The target is the putative GTP diphosphokinase RSH1, chloroplastic, from Pentapetalae, possibly a single domain of it.

Target sequence: MSSREFVDTITRDLLGSRVFVFTPGGEIKHLPKGATVIDYAYMIHTEIGNKMVAAKVNGNLVSPLHVLANAEVVEIITYNIVY

Starting nanobody, numbered sequentially along the chain: QVQLQESGGGLVMTGGSLRLSCAVSGRISSIDLFAWFRQAPGKEREFVSGMIVSEGFTYSADSVKDRFTISRDKTKNTVYLQMNSLKPEDTAVYYCAALVENDNGPSDVGDDYFYWGQGTQVTVSS

Folding the sequences together gives this model.
């Protein structure tokens, strides 16, 4: 997919019932409008959702209840306890 | 480095209240998030309440959201967990935790470096 086709696809999602976000590595993820960071965490994997404490959105810490907006870069923060 | 020391645990009756304290020392200005966790015997450690320092925004797990409140006294470098309407299910060791992120640009993301206290026991009796 070209960069132009990529931008066109994301623009159409902005006009629909979906939202898109980026992983820190640049992968695109789609969710329904109104989805929160905790919803996104569970979409990735149940374990991630269960261990989530916070997220970074565009480099800023947010709560799991943060509502996602288009083009946000989302990094999920989980606790990572080694016994 | 960041050091955390919990206090204020003890035995309390069902329906009672207790306030936990967490004394914070070391590189306090580098802390981006405070959190309380708890671990009951035979269970995994679970999130209780958190505070995002830059905005003072607080949030809690659904199981405690109407009963437990995290707060902070910057002048005393102390984080609190106010626990009200306690139930036997709240019996656990409670841990204070802090997340430290580096702000050194794109290559230096906050690692999974949570600093932990040693815990304080809370026991809720019938």

All structures and effects described here come from computation, not experiment.

The swaps p.Glu101Trp and p.Phe114Asp, both in CDR3, are predicted to compromise affinity severely. In the starting binder, Glu101 forms a salt bridge with target Lys56, and Phe114 rests on target Val53, Ile77 and Tyr79. The variant cannot be placed reliably on the target. Losing a charge pair and bringing a carboxylate to a hydrophobic patch could each be costly, and the starting sequence remains the working design.

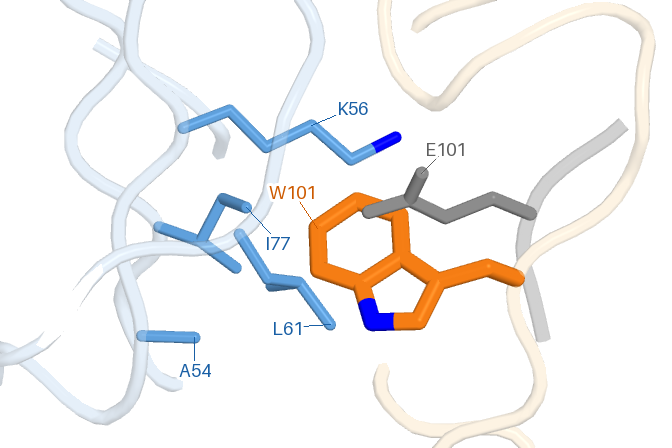
The p.Glu101Trp swap beside target Ala54, Lys56, Leu61 and Ile77, with the old side chain gray, the new one orange and target residues blue. In every panel, a dashed line is a polar contact in that particular model; the text follows the consensus of the predictions, so the two can differ.

Under p.Phe57His and p.Tyr59Ile in CDR2, the modelled interface becomes much weaker. Binder Phe57 lies against target Ser63, while Tyr59 covers target Ser63 and Pro64 and hydrogen-bonds to the backbone of Val53. Isoleucine has neither the reach nor the hydroxyl for that bond, which may be why no dependable binding mode emerges, although the histidine could contribute.

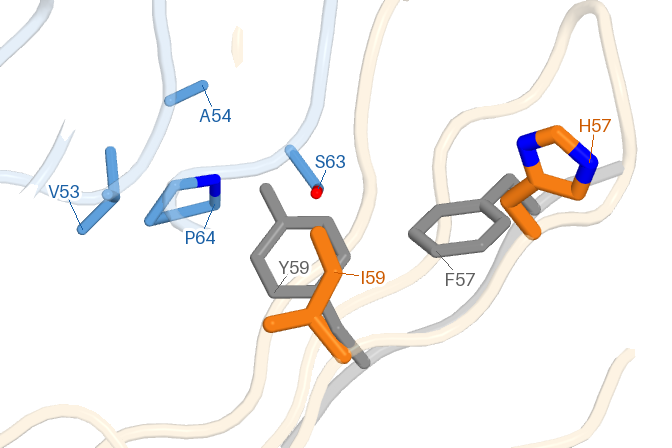
The p.Tyr59Ile and p.Phe57His swaps with target Val53, Ala54, Ser63 and Pro64.

The pair p.Phe57Leu and p.Asp108Pro is likely beneficial for binding. Leu57 only grazes target Ser63, but CDR3 gains a foothold. Where Asp108 has no lasting contact, Pro108 sits against target Thr23 and forms a backbone hydrogen bond with Ile76. Binder Pro106 also bonds to the backbone of target Gly25, though binder Asp112 now lies near the similarly charged target Glu75. Proline may stiffen the loop in a shape that suits the target strand. Both swaps enter the working design.

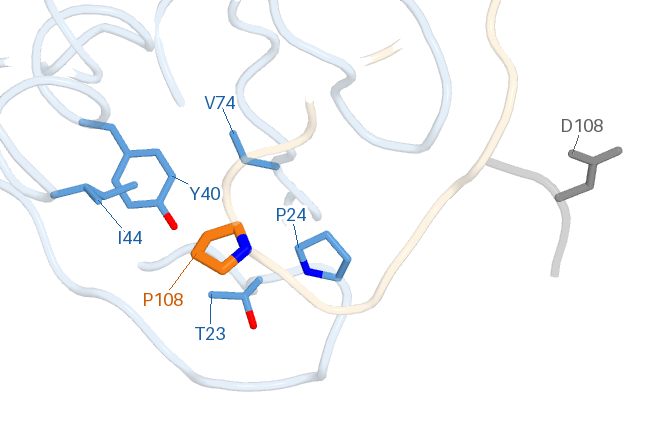
The p.Asp108Pro swap, superposed, with target Thr23, Pro24, Tyr40, Ile44 and Val74.

The predicted consequence of p.Tyr59Ser and p.Asp111His is greatly weakened binding. Serine keeps a hydroxyl but is probably too short to reach the target Val53 backbone or cover Ser63 and Pro64 as tyrosine does. In CDR3, the other swap replaces an aspartate that hydrogen-bonds to target Asn80. With no credible complex to inspect, the loss cannot be divided between them.

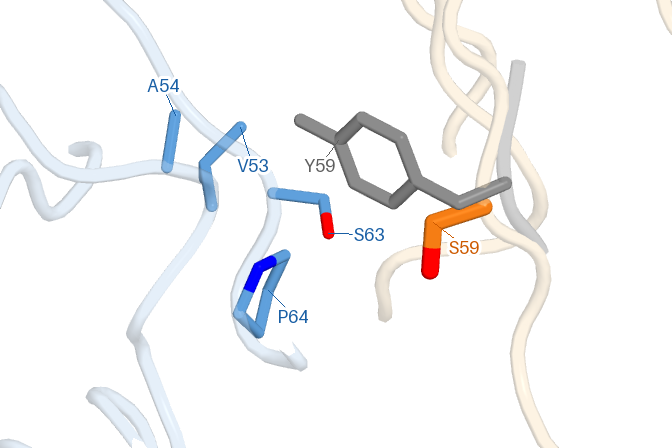
The p.Tyr59Ser swap, superposed, with target Val53, Ala54, Ser63 and Pro64.

The CDR3 swaps p.Gly105Ser and p.Gly110Ser are expected to spare affinity. Ser105 brushes target Glu75 as well as Pro24. Ser110 keeps the glycine's backbone bond to target Ile76 and adds hydrogen bonds to Glu75 and Thr78, and binder Asp111 also bonds to Thr78. Binder Phe114, however, leaves target Ile77. The polar gains may be offset by this lost packing, and the working design is unchanged.

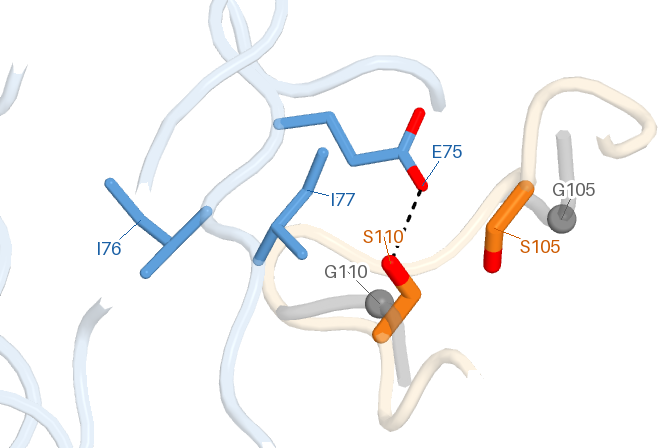
The p.Gly110Ser and p.Gly105Ser swaps with target Glu75, Ile76 and Ile77.

Under p.Ile52Ser and p.Val109Phe, the interface is predicted to become far weaker, and no reliable pose is found. Both replace branched hydrophobic residues: Ile52 in CDR2 lies on target Leu61 and Val62, and Val109 in CDR3 fits against target Ile48 and Ile76. Serine would leave the first patch poorly covered, while phenylalanine may crowd the second.

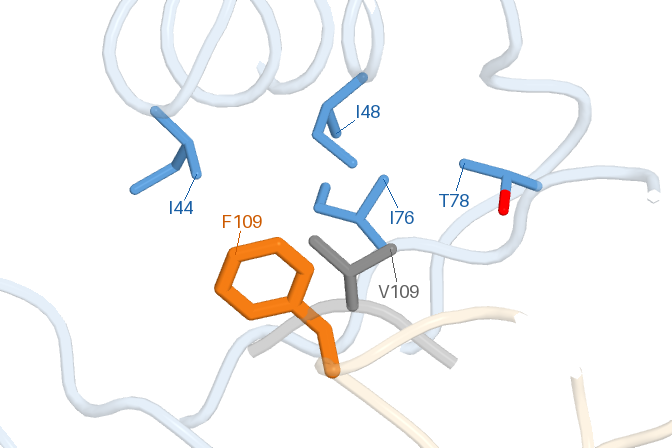
The p.Val109Phe swap with target Ile44, Ile48, Ile76 and Thr78.

The combination of p.Asp32Trp and p.Val109Trp is likely very detrimental to binding. Asp32 in CDR1 makes only slight contact with target Leu61, whereas Val109 sits between the target's helical Ile48 and the strand bearing Ile76. Again the complex cannot be modelled with confidence. Both aromatic replacements at binder position 109 accompany large losses, suggesting limited room, though neither is tested alone.

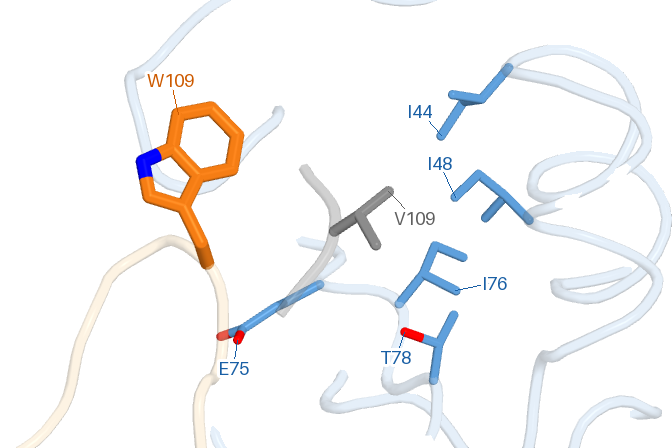
The p.Val109Trp swap, superposed, with target Ile44, Ile48, Glu75, Ile76 and Thr78.

The computed consequence of p.Glu55Asn and p.Pro106Ser is preserved binding. CDR2 position 55 stays clear of the target with either residue. Ser106 gives up the proline's backbone bond to target Gly25 and merely skims Pro24 and Gly25, so that bond appears dispensable here. Neither swap is kept.

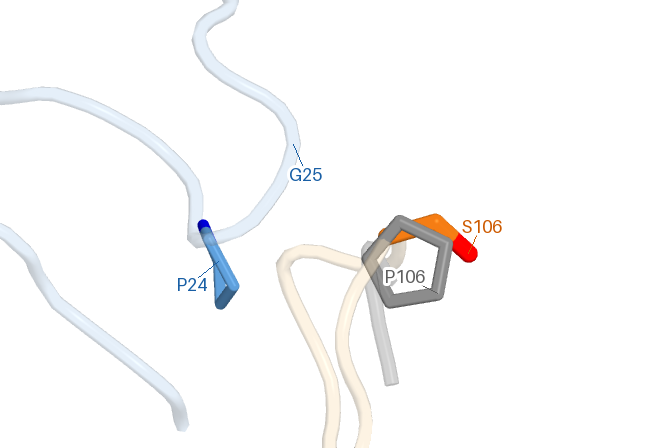
The p.Pro106Ser swap with target Pro24 and Gly25.

The swaps p.Gly105Ser and p.Ser107Gly are predicted to boost affinity. Their own contacts are light: Ser105 adds a touch on target Glu75, and position 107 moves from target Pro24 and Glu75 to Thr23 and Pro24. Their neighbours gain more, as binder Pro106 hydrogen-bonds through its backbone to target Thr23 and Pro108 reaches target Ile44. Since Ser105 brings no gain in its earlier pairing, the flexibility of Gly107 may be what lets the loop settle. Both join the working design.

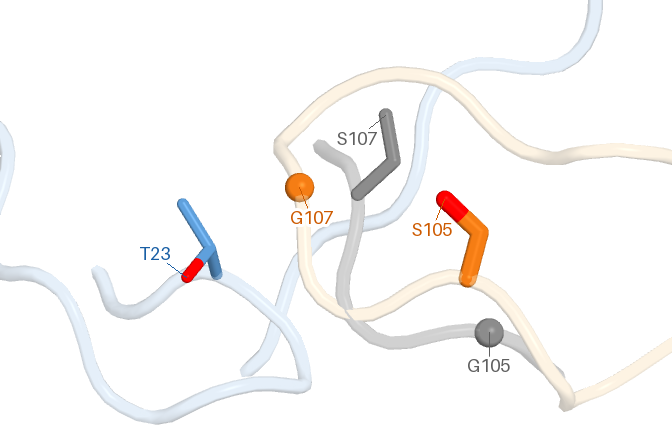
The p.Ser107Gly and p.Gly105Ser swaps with target Thr23.

Under p.Leu99Asp and p.Asn104Gly in CDR3, the modelled interface becomes weaker. Leu99 rests on target Ile77, a contact aspartate does not keep, and binder Glu101 also slips off target Leu61. Position 104 has no regular partner before or after. The likelier cause is thus a charge replacing a hydrophobic residue at the base of the loop.

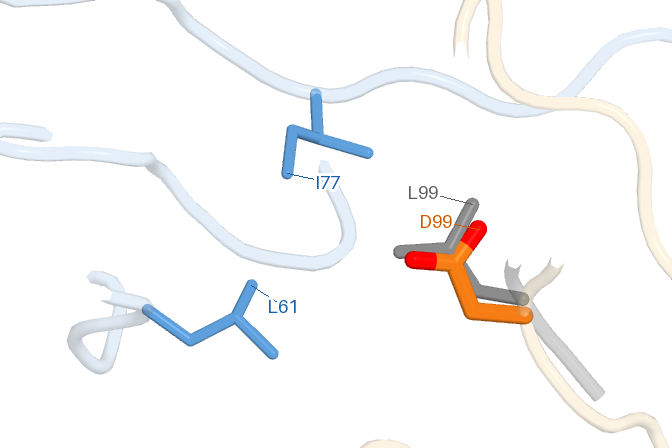
The p.Leu99Asp swap with target Leu61 and Ile77.

The pair p.Asn104Gly and p.Asp112Trp is likely neutral for binding. Asp112 lies on target Ile77, unfavourably close to the negative charge of Glu75. Tryptophan removes that repulsion, hydrogen-bonds to Glu75 and spreads over target Lys56, Leu61 and Ile77. Yet binder Glu101 loses target Leu61, so the ring may partly displace existing packing. Gly104 remains out of contact, and its tolerance here points to Asp99 in the preceding design. The working design stands.

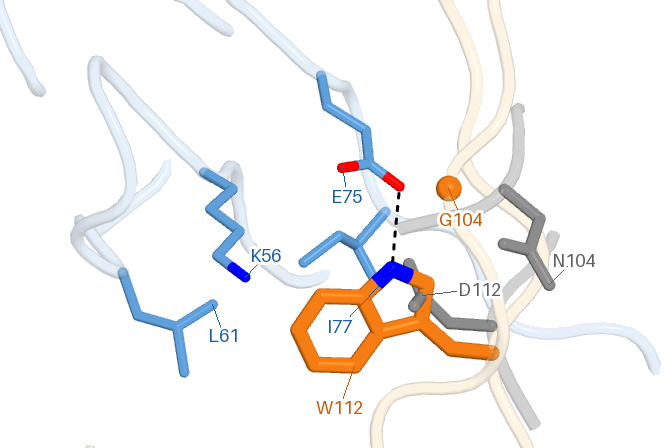
The p.Asp112Trp and p.Asn104Gly swaps with target Lys56, Leu61, Glu75 and Ile77.

The expected consequence of p.Glu55Asn and p.Asp112Trp is essentially unchanged binding. Asn55 is remote from the interface, and Trp112 makes the same contacts as before. Binder Phe114 gains target Thr78, but both it and Leu99 lose target Ile77, while binder Glu101 leaves Leu61 and approaches the like charge of Glu75. The indole again seems to trade one set of contacts for another, and it is not retained.

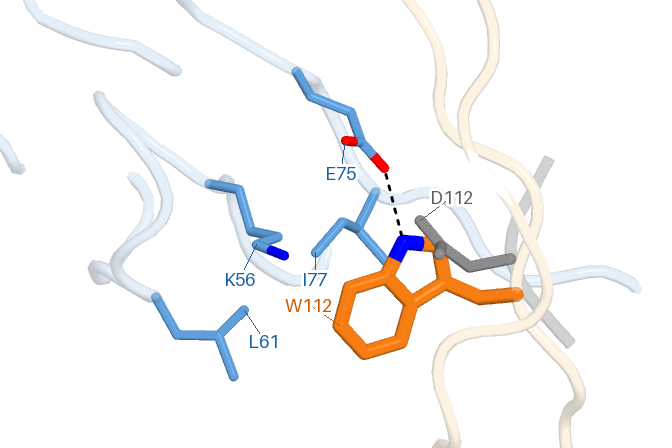
The p.Asp112Trp swap with target Lys56, Leu61, Glu75 and Ile77.

The swaps p.Gly110Ser and p.Asp112Gly are predicted to boost affinity greatly. Ser110 keeps the backbone bond to target Ile76 and adds hydrogen bonds to Glu75 and Thr78. Gly112 sheds the charge near Glu75 and pairs with the Thr78 backbone, so CDR3 runs along the target strand. Binder Asn102 now hydrogen-bonds to target Lys56 and Glu75 and lies on Ile77, while binder Leu99 and Phe114 release Ile77 and Glu101 releases Leu61. As neither Ser110 nor charge removal by tryptophan helps in earlier pairings, the space opened by glycine probably matters, perhaps together with the serine. Both pass into the working design.

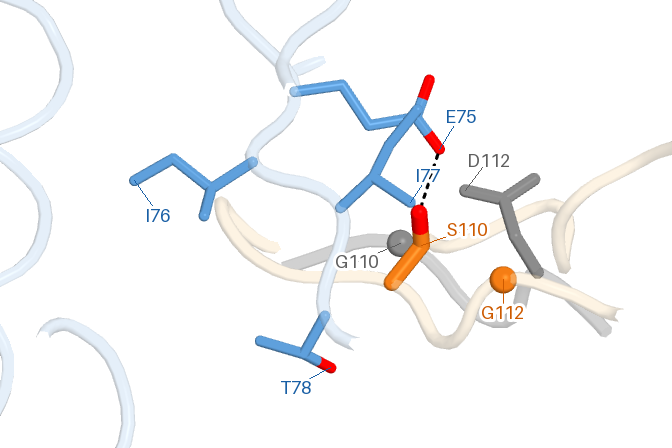
The p.Gly110Ser and p.Asp112Gly swaps with target Glu75, Ile76, Ile77 and Thr78.

Under p.Asn104Gly and p.Pro106Met, the interface is computed to be neither stronger nor weaker. Gly104 comes just within reach of target Glu75. Met106 keeps the proline's backbone bonds to target Thr23 and Gly25 and adds some packing on Gly25. This position seems to work through its main chain, with little regard for the side chain, and the swaps are set aside.

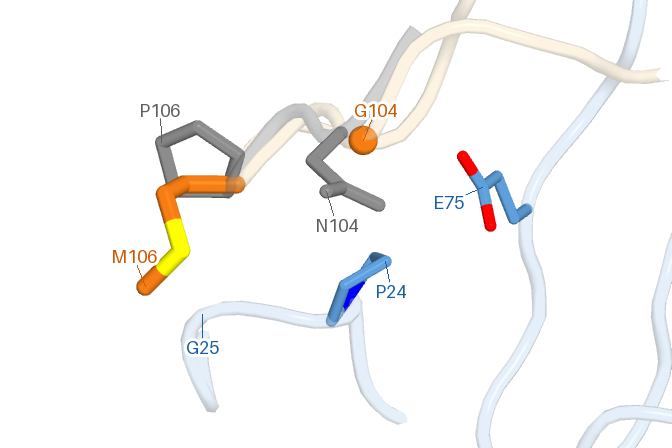
The p.Pro106Met and p.Asn104Gly swaps with target Pro24, Gly25 and Glu75.

The combination of p.Leu99Asp and p.Pro106Met is likely strongly detrimental to binding. Neither Leu99 nor Asp99 now contacts the target consistently, yet binder Asn102 loses its hold on target Lys56, Glu75 and Ile77. Met106 keeps its bond to target Gly25 but not Thr23, and new packing by binder Ser105 on Glu75 and Val109 on Ile76 does not compensate. Because methionine is tolerated in the previous design, aspartate is the likelier cause, perhaps by disturbing the loop's support.

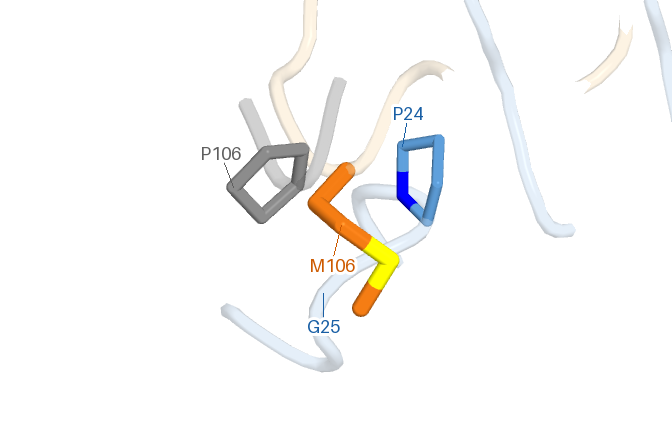
The p.Pro106Met swap with target Pro24 and Gly25.

The predicted consequence of p.Ile28Thr and p.Gly112Trp is much weakened binding. CDR1 position 28 stays away from the target. Trp112 covers target Leu61 and Ile77 but forfeits the glycine's backbone bond to Thr78, and the binder shifts. Its Asn102 loses target Lys56, Glu75 and Ile77, despite new salt bridges from binder Glu44 to target Lys51 and binder Glu101 to target Lys56. Tryptophan can apparently match aspartate here, but obstructs the arrangement that glycine allows.

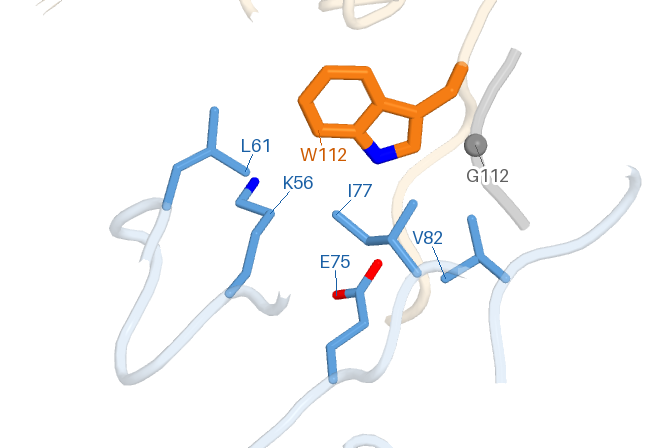
The p.Gly112Trp swap, superposed, with target Lys56, Leu61, Glu75, Ile77 and Val82.

The swaps p.Gly107Phe and p.Phe114Gly are expected to compromise affinity heavily. Phe107 only grazes target Pro24 and Glu75, while Gly114 abandons target Val53 and Tyr79 for faint contact with Asn80 and Val82. Binder Glu101 and Asn104 engage target Lys56, but the Asn102 network disappears. An uncovered hydrophobic patch and a less flexible loop are both plausible causes.

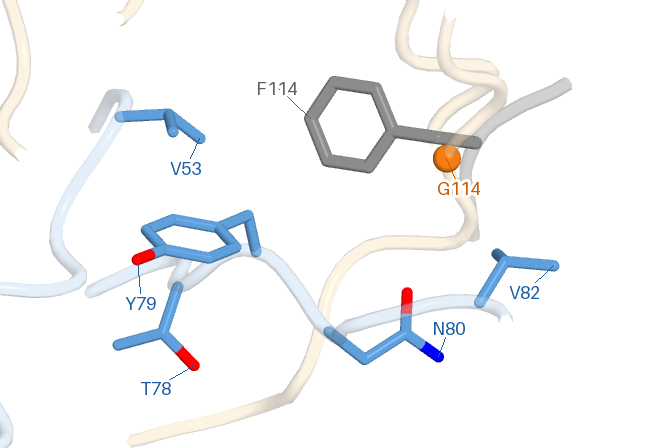
The p.Phe114Gly swap with target Val53, Thr78, Tyr79, Asn80 and Val82.

Under p.Tyr59Leu and p.Val109Pro, the predicted interface becomes far weaker, with no trustworthy pose. Leucine cannot supply the tyrosine's hydrogen bond to the target Val53 backbone. Proline replaces the valine resting on target Ile48 and may distort the CDR3 stretch that pairs with the target strand. Either swap could account for the loss.

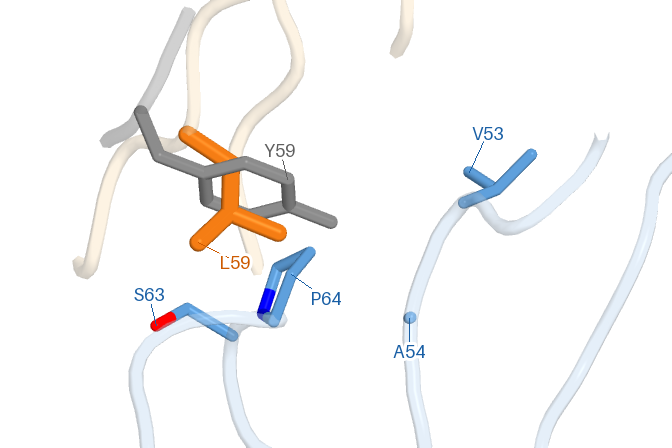
The p.Tyr59Leu swap, superposed, with target Val53, Ala54, Ser63 and Pro64.

The best design overall carries p.Phe57Leu, p.Gly105Ser, p.Ser107Gly, p.Asp108Pro, p.Gly110Ser and p.Asp112Gly. Its complex is modelled with confidence, and it is predicted to bind far better than the starting nanobody.

Its sequence is: QVQLQESGGGLVMTGGSLRLSCAVSGRISSIDLFAWFRQAPGKEREFVSGMIVSEGLTYSADSVKDRFTISRDKTKNTVYLQMNSLKPEDTAVYYCAALVENDNSPGPVSDGYFYWGQGTQVTVSS

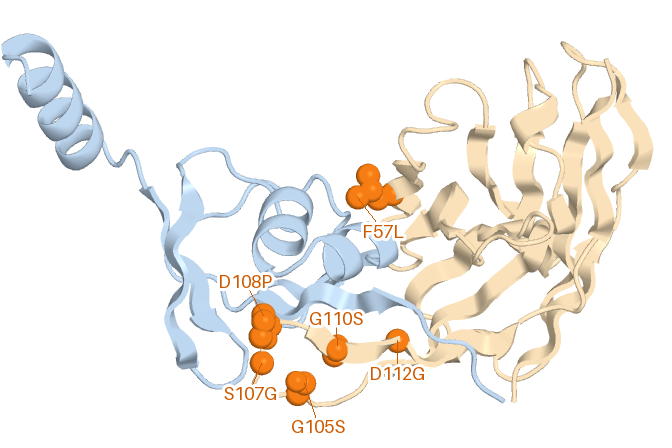
The whole final complex, with the target pale blue, the binder pale orange and side chains that differ from the start as orange spheres.

The predictions favor a binder whose CDR3 pairs with the target strand from Glu75 to Thr78. This is served by a flexible glycine at binder position 107, a rigid proline at 108, a compact hydrophobic residue at 109 against target Ile48, a small hydrogen-bonding side chain at 110 and glycine at 112. Binder Asn102 then links target Lys56 and Glu75, Asp111 bonds to target Thr78, and the backbone at 106 holds target Thr23 and Gly25.

Around this loop, the models favor hydrophobic cover, with binder Phe37, Phe47 and Phe114 on target Val53, Phe37 and Phe114 also on Tyr79, Ile52 on Leu61 and Val62, and Trp116 on Ile81. Binder position 59 appears to need tyrosine's ring and hydroxyl, although it is only ever changed alongside another residue. Binder positions 55, 104 and 106 tolerate the alternatives tried. On the same paired evidence, the changes to avoid are aspartate at 99, aromatics or proline at 109, bulk at 112 once the strand pairing is complete, and loss of the hydrophobic side chains at 52 and 114.